# An antibody Fv against a Lachnospiraceae RNA-binding protein

The binder covers a patch of β-strands, with adjoining loops and helices, on an RNA-binding protein from Lachnospiraceae. This surface mixes hydrophobic side chains, charged groups and exposed backbone.

Target sequence: MIYEMNLNASPFEKIASGSKTFELRLFDAKRRRIDIGDRIVFTNLDNPMKKIAVTVRSLHRYASFEDLFADIPIEKCGNSSTDTPDMAAAGMSKYYTADQIRKYGVLGIEIVITDTSKVLKQLEEQKEAEFDRLFPDGMK

Starting Fv: VH: QVQLVQSGAEVKKPGSSVKVSCKVSGGSFSNETLNWVRQAPGQGLEWMGRINLIRGTTNYAQKFQGRVTITADESTSTAYMELSSLRSEDTAVYYCARLGSSLALDIWGQGTMVTVSS VL: DIQMTQSPSSLSASVGDRVTITCQASQDIEKFLNWYQHKPGKAPNLLISDASTLQTGVPSRFSGSGSGTHFTFTISSLQPEDIATYYCQHLDESKSLTFGQGTKLEIK

Here is the predicted structure of the unmutated complex.
């Protein structure tokens, strides 16, 4: 399965450079569908023509970002090496409320860069197959 | 430090079932993805299926679909593989193995010999 | 499913020889190919991940290379303890984990 996600420019460029190898999300209904070996296409929100494809290498579930940052090196998540794990966890409040974290838990998604043009082509095929399944008589 | 310890050898009759256990020690059981691979005498390695404990989902090789069931018990940190309707060609060593971050099987159990004979 | 074809199926070589085994994927798998050693009576052992990354504790005489559809596994100077069957492996997009058929290595 190929998923699409958006990123701000900074985390996008860190993935592109290889310094960020973990993407962090809530373990919500959408993220529960992601499996090892799936691909993700990230779109740069500041330049939507920029896309990068990755393969999911591993999945790491935790009750909180504090637990996650105690286990996963913060620099692999895109944080400065001069931050502490507690500072990195506190920084996640910009994206997620405490209630959301308690409800869903958190997910570390380990990623590796893969062939973006190949994955984009496969994503188009996936979308066409889904359209054909939903509209078998060719309705547009 | 993750280790996989499997149940002992079994001798089974054709038509019966076998259930092999794989106990995980060290690490975090709920974050593991465990695969089952077998090797029959004179044959290569053959993937049977896996359980992703994070999602609680299973994937089975088409050859074993309908005969294999992979389950887990978090309270005992143990995964199970059950193969039903056994035939003599199911005689093999059965391994459990962890799927690592390289999408490779980086840690293996010691193997469980299952002999199917009348 | 992606098929993995190894060559040769078996080979015999002398201690000190350079040994090369190949693996061919039916589709482009980039660098996402792994190599295992399997000795009789033991569990398989991961030697190389992602085509060329040597696993911790694996002797430096083992190496791998390649990308796309063609991969090589090399033992630079064969040792007696390297008698084994060697397998390549990939996990494809359909979530199937596929091994090559194996290459049995013997010493003359």

Numbering runs sequentially along each chain, and binder residues are marked VH or VL. All structures are computed, and every outcome comes from comparing predicted interfaces rather than from measurement. Each mutant is built on the running best and judged against it.

## The central strands and their borders

Problem: What does VH L103F, in CDR-H3, do to the starting design?

Solution: The mutant outperforms it in silico and becomes the running best. Leucine rests against target Ile36 and Arg57, while phenylalanine also reaches Gly37, Thr55 and Val56. The broader ring probably covers this patch more fully.

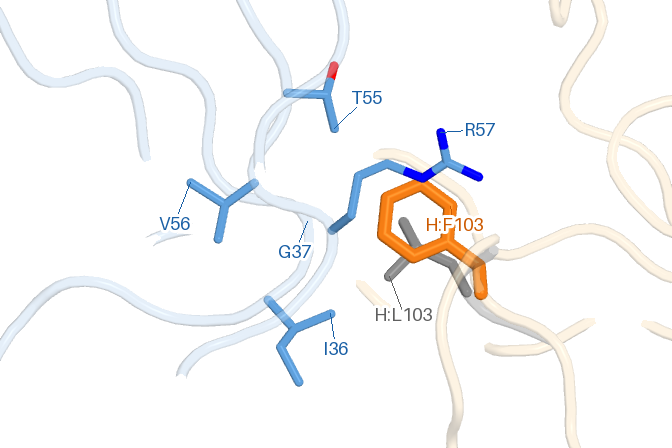
VH L103F, with the old side chain gray, the new one orange, and target Ile36, Gly37, Thr55, Val56 and Arg57 blue. Only one of the repeated predictions is pictured each time, with dashes for its possible hydrogen bonds; only those that persist from model to model count as bonds in the text.

Problem: How does VL F32Y, in CDR-L1, fare?

Solution: It underperforms by a wide margin in silico. Phenylalanine lies against target Val112, but tyrosine leaves the Fv without a reliable placement. The added hydroxyl may be hard to accommodate beside this nonpolar side chain.

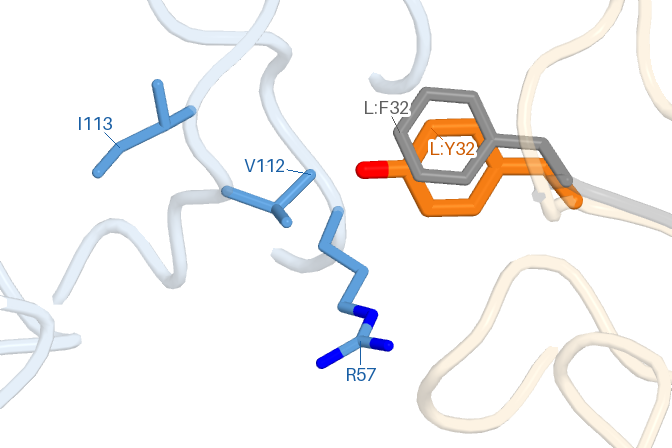
VL F32Y beside target Arg57, Val112 and Ile113.

Problem: What follows from VH R55F in CDR-H2?

Solution: It ties with the running best in silico and is not kept. Arginine forms a salt bridge with target Asp35 and hydrogen-bonds to the backbone of Arg32, Arg33 and Ile34. Phenylalanine instead leans on target Phe27, Arg32 and Leu59, so packing apparently offsets the lost polar bonds.

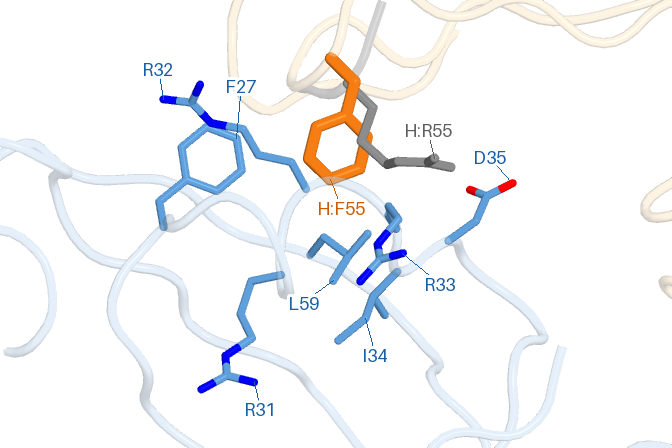
VH R55F among target Phe27, Arg31 through Asp35, and Leu59.

Problem: How does VL F32V compare with the running best?

Solution: In silico, it underperforms severely. Valine makes no lasting contact where phenylalanine meets target Val112, and VL Glu30 stops packing against target Thr114. Together with the tyrosine result, this suggests a site that needs both reach and a nonpolar tip.

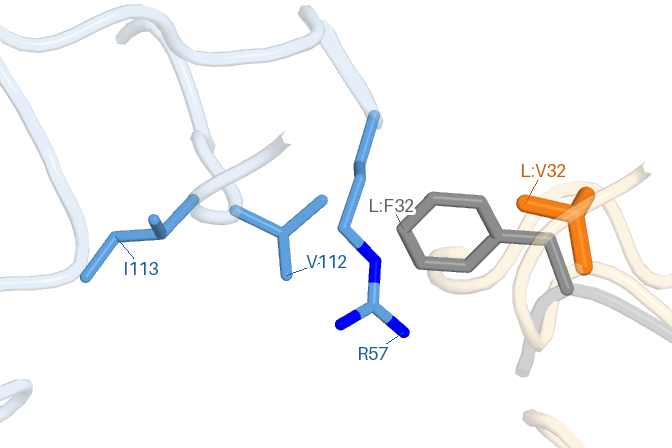
VL F32V near target Arg57, Val112 and Ile113.

Problem: What happens with VH S102D+F103K and VL L91H together?

Solution: The combination greatly underperforms in silico, yielding no dependable pose. Beforehand, VH Ser102 hydrogen-bonds to target Arg57, VH Phe103 covers the patch around target Ile36, and VL Leu91 has no stable contact. Replacing the ring with a positive charge near Arg57 is a plausible cost, but no swap is isolated.

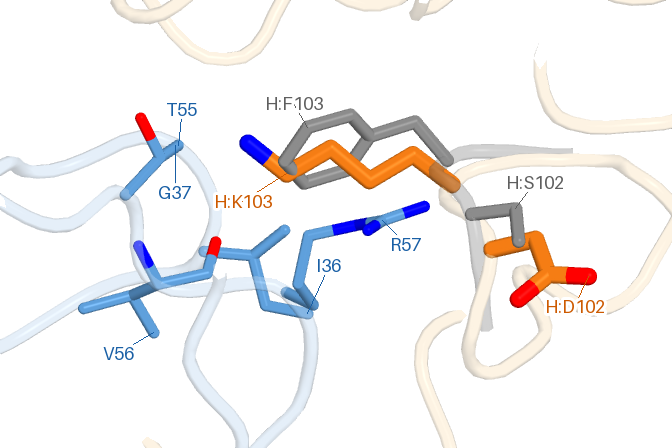
VH S102D+F103K laid onto the earlier pose, with target Ile36, Gly37 and Thr55 through Arg57.

Problem: What does reversing a CDR-L1 charge with VL E30R do?

Solution: This mutant underperforms heavily in silico. Glutamate touches target Thr114 and hydrogen-bonds to it, whereas the arginine complex is uncertain. A longer, positive side chain probably cannot stand in for that hydrogen-bond acceptor.

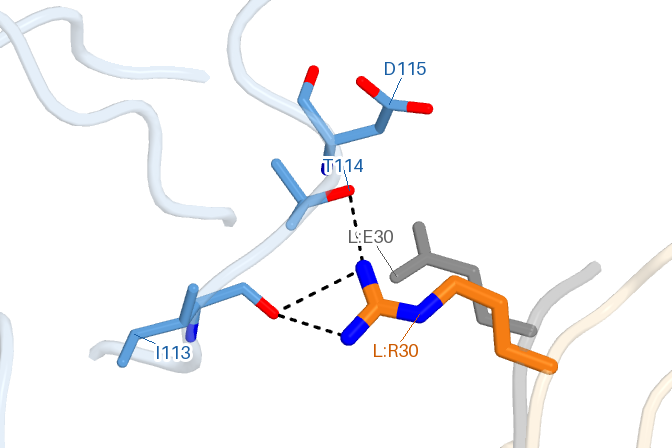
VL E30R alongside target Ile113, Thr114 and Asp115.

## Around target Arg57 and Gly37

Problem: Does VH S102T, in CDR-H3, change the prediction?

Solution: Yes, it outperforms in silico and is carried forward. Serine's hydrogen bond to target Arg57 gives way to a glancing touch, and VH Phe103 loses target Gly37. The VL Asp28 backbone gains a hydrogen bond to target Lys118, while VL Lys31 approaches the similarly charged Arg57. These mixed changes do not clearly explain the gain.

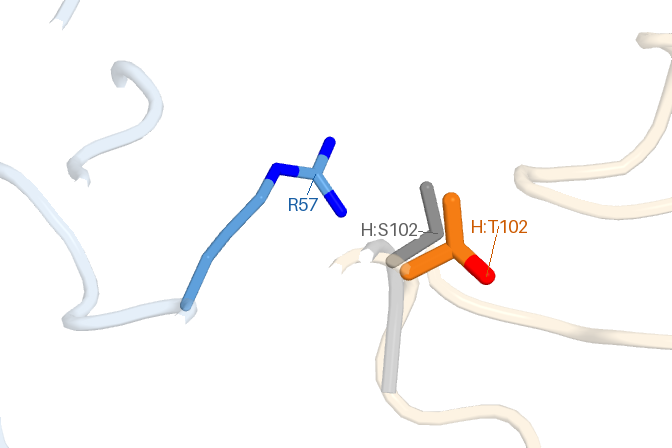
VH S102T next to target Arg57.

Problem: What comes of VL D92G in CDR-L3?

Solution: It outperforms the running best in silico and takes its place. Aspartate has no persistent contact, and glycine only grazes target Gly37. Elsewhere, VH Asn31 packs against target Arg61, the VH Thr102 backbone hydrogen-bonds to target Arg57, and VH Phe103 regains Gly37. VL Lys31 no longer crowds Arg57, though VL Asp28 loses its bond to target Lys118. Glycine may help indirectly by letting the loops settle.

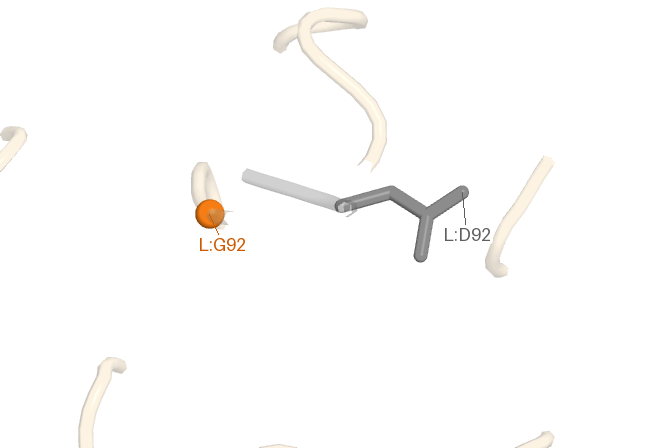
VL D92G, with no target residue near enough to draw.

Problem: How does VH G100Y fare together with VL E30Y+K95R?

Solution: The mutant underperforms sharply in silico, and its placement is unresolved. In the running best, VH Gly100 brushes target Arg57 and VL Glu30 bonds to target Thr114. VL Lys95 pairs with target Asp38 and hydrogen-bonds to the Ile36 backbone. Crowding or lost polar bonds could be responsible, but the swaps cannot be separated.

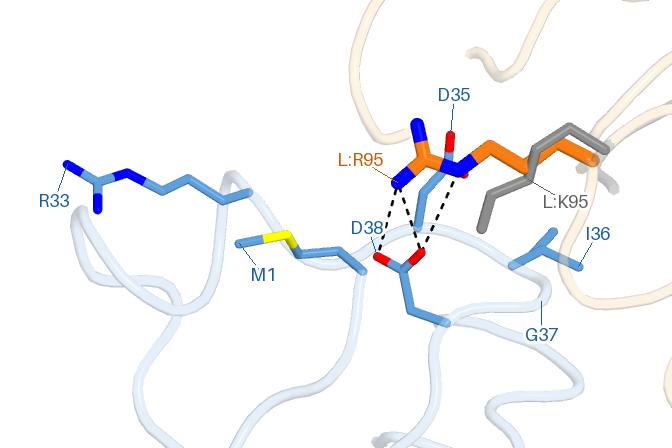
VL K95R with target Met1, Arg33 and Asp35 through Asp38.

Problem: What is the effect of VH S101Y in CDR-H3?

Solution: The two designs are about level in silico, so serine stays. Its backbone hydrogen bond to target Arg57 is traded for tyrosine packing against Phe22, His60 and Glu110. The VH Thr102 backbone gains a bond to target Glu110, while VH Phe103 loses target Gly37. Gains and losses seem to cancel.

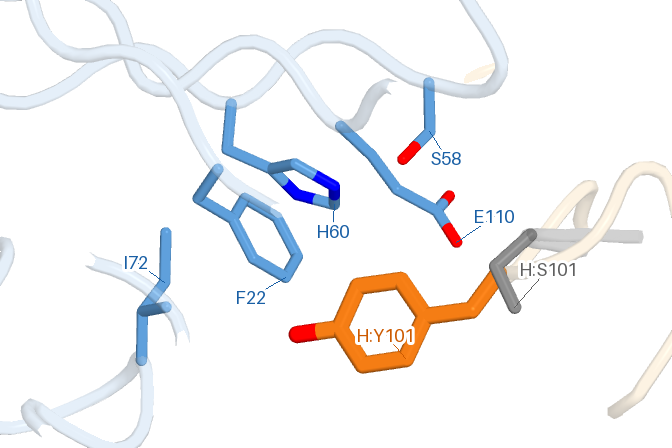
VH S101Y near target Phe22, His60 and Glu110.

Problem: What does adding a hydroxyl through VH F103Y do?

Solution: It underperforms in silico. Tyrosine retains contact with target Ile36, Gly37, Val56 and Arg57, and hydrogen-bonds to Thr55 and the Val56 backbone. Those bonds may not repay the cost of stripping water from the hydroxyl and losing phenylalanine's packing against Thr55.

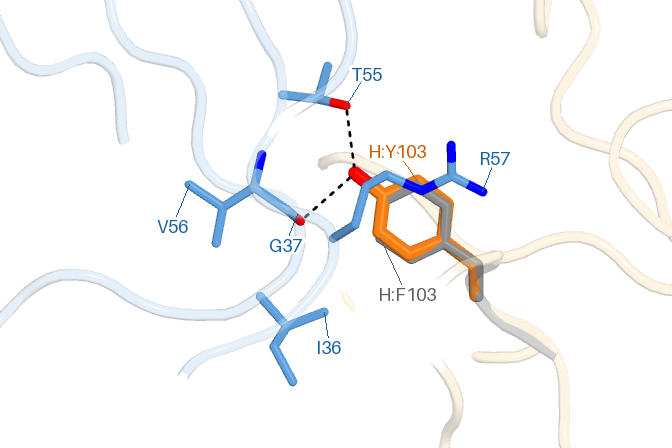
VH F103Y against target Ile36, Gly37 and Thr55 through Arg57.

Problem: Where does VH L99S+F103Y with VL D28Q land?

Solution: It underperforms markedly in silico, with no trustworthy complex to inspect. Before the swaps, VH Leu99 and Phe103 both touch target Ile36, and VL Asp28 skims target Lys118. F103Y is unfavorable alone, and the other swaps may add to its cost.

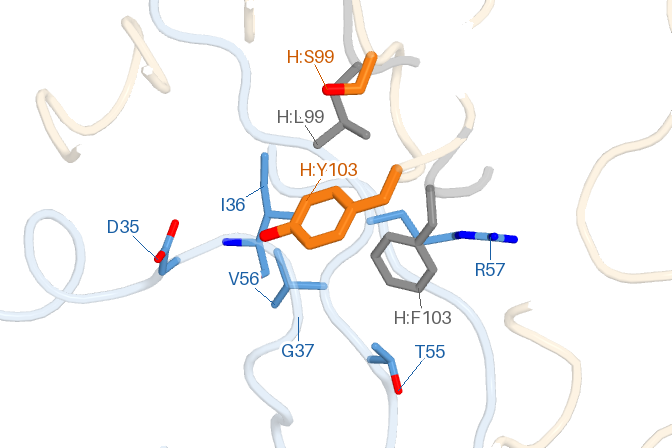
VH L99S+F103Y laid onto the earlier pose, with target Asp35 through Gly37 and Thr55 through Arg57.

## Target Phe27, Leu59 and the Ile36 loop

Problem: What results from VH E32Y+R55L with VL L91Y?

Solution: The mutant outperforms in silico, and all three swaps are kept. Neither residue at VH 32 holds a target contact. VH Leu55 gives up arginine's polar bonds and nestles against target Phe27, Arg32, Asp35 and Leu59. VL Tyr91, unlike leucine, packs against target Ile36 and hydrogen-bonds to its backbone.

Nearby, VH Arg50 gains a salt bridge to target Asp35, and VL Lys95 settles against Asp35 and Ile36, while VH Asn31, Thr33 and Thr102 give up some contact. The credit belongs to the combination.

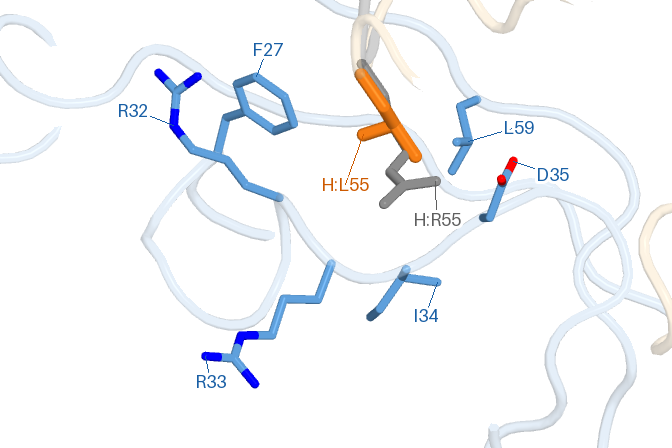
VH R55L among target Phe27, Arg32, Asp35 and Leu59.

Problem: What happens on restoring leucine with VL Y91L?

Solution: It roughly matches the running best in silico, and tyrosine stays. Leucine loses the hydrogen bond and only brushes target Ile36 and Gly37, while VL Phe32 loses target Arg57. In possible compensation, VH Arg50 bonds to the Ile36 backbone, VH Ile54 reaches target Arg61, and VH Phe103 reaches target Val112. The preceding gain therefore seems not to depend on VL Tyr91.

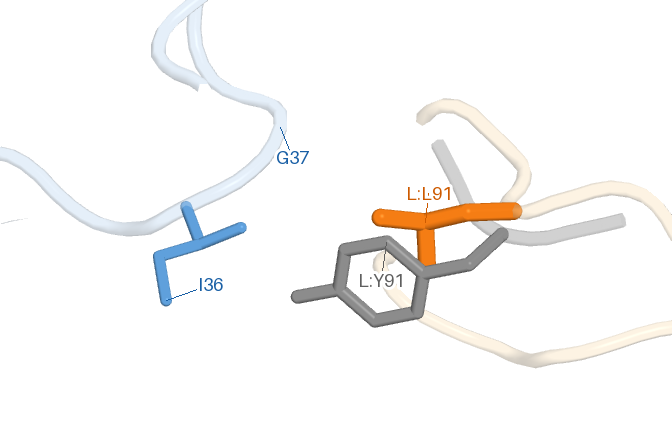
VL Y91L beside target Ile36 and Gly37.

Problem: How does VH I54M+L99D+S101D compare?

Solution: It underperforms by a large margin in silico and cannot be placed with confidence. In the running best, VH Ile54 sits against target Phe27 and Leu59, VH Leu99 grazes target Ile36, and the VH Ser101 backbone bonds to target Arg57. Burying new charges may be costly, though no single swap can be blamed.

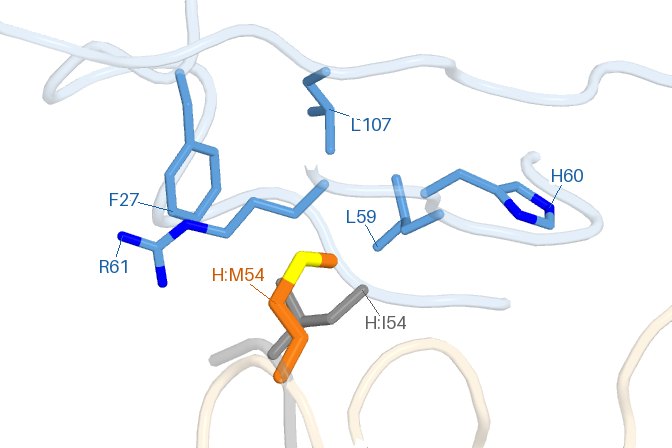
VH I54M near target Phe27, Leu59, His60 and Arg61.

## The whole interface

The overall best carries VH E32Y+R55L+S102T+L103F and VL L91Y+D92G. It far outperforms the starting design in silico, and its interface is predicted with confidence.

Final Fv: VH: QVQLVQSGAEVKKPGSSVKVSCKVSGGSFSNYTLNWVRQAPGQGLEWMGRINLILGTTNYAQKFQGRVTITADESTSTAYMELSSLRSEDTAVYYCARLGSTFALDIWGQGTMVTVSS VL: DIQMTQSPSSLSASVGDRVTITCQASQDIEKFLNWYQHKPGKAPNLLISDASTLQTGVPSRFSGSGSGTHFTFTISSLQPEDIATYYCQHYGESKSLTFGQGTKLEIK

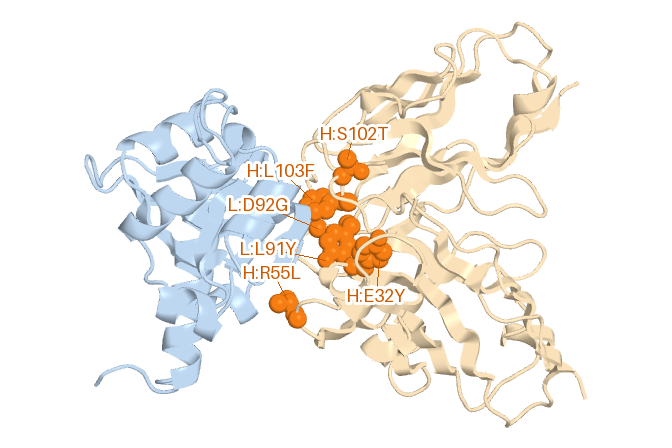
The final complex, with the target pale blue, the binder pale orange and side chains that differ from the start as orange spheres.

The predictions favor phenylalanine at VH 103, over target Ile36 and the Thr55 to Arg57 strand, and at VL 32, against target Val112. VH Ile54 and Leu55 give target Phe27 and Leu59 a hydrophobic cover, although VH 55 tolerates varied chemistry. Threonine at VH 102 and glycine at VL 92 are preferred despite little direct contact.

Around this core, the best model keeps VL Glu30 on target Thr114 and matches charges. VH Arg50 and VL Lys95 meet target Asp35 and Asp38, while VL Asp28, Asp50 and Glu93 meet target Lys118, Arg57 and Arg39, respectively.

The predictions argue against tyrosine at either phenylalanine site, valine at VL 32 and arginine at VL 30. Combinations that put new charges into CDR-H3 are also disfavored, though the cause there is less certain.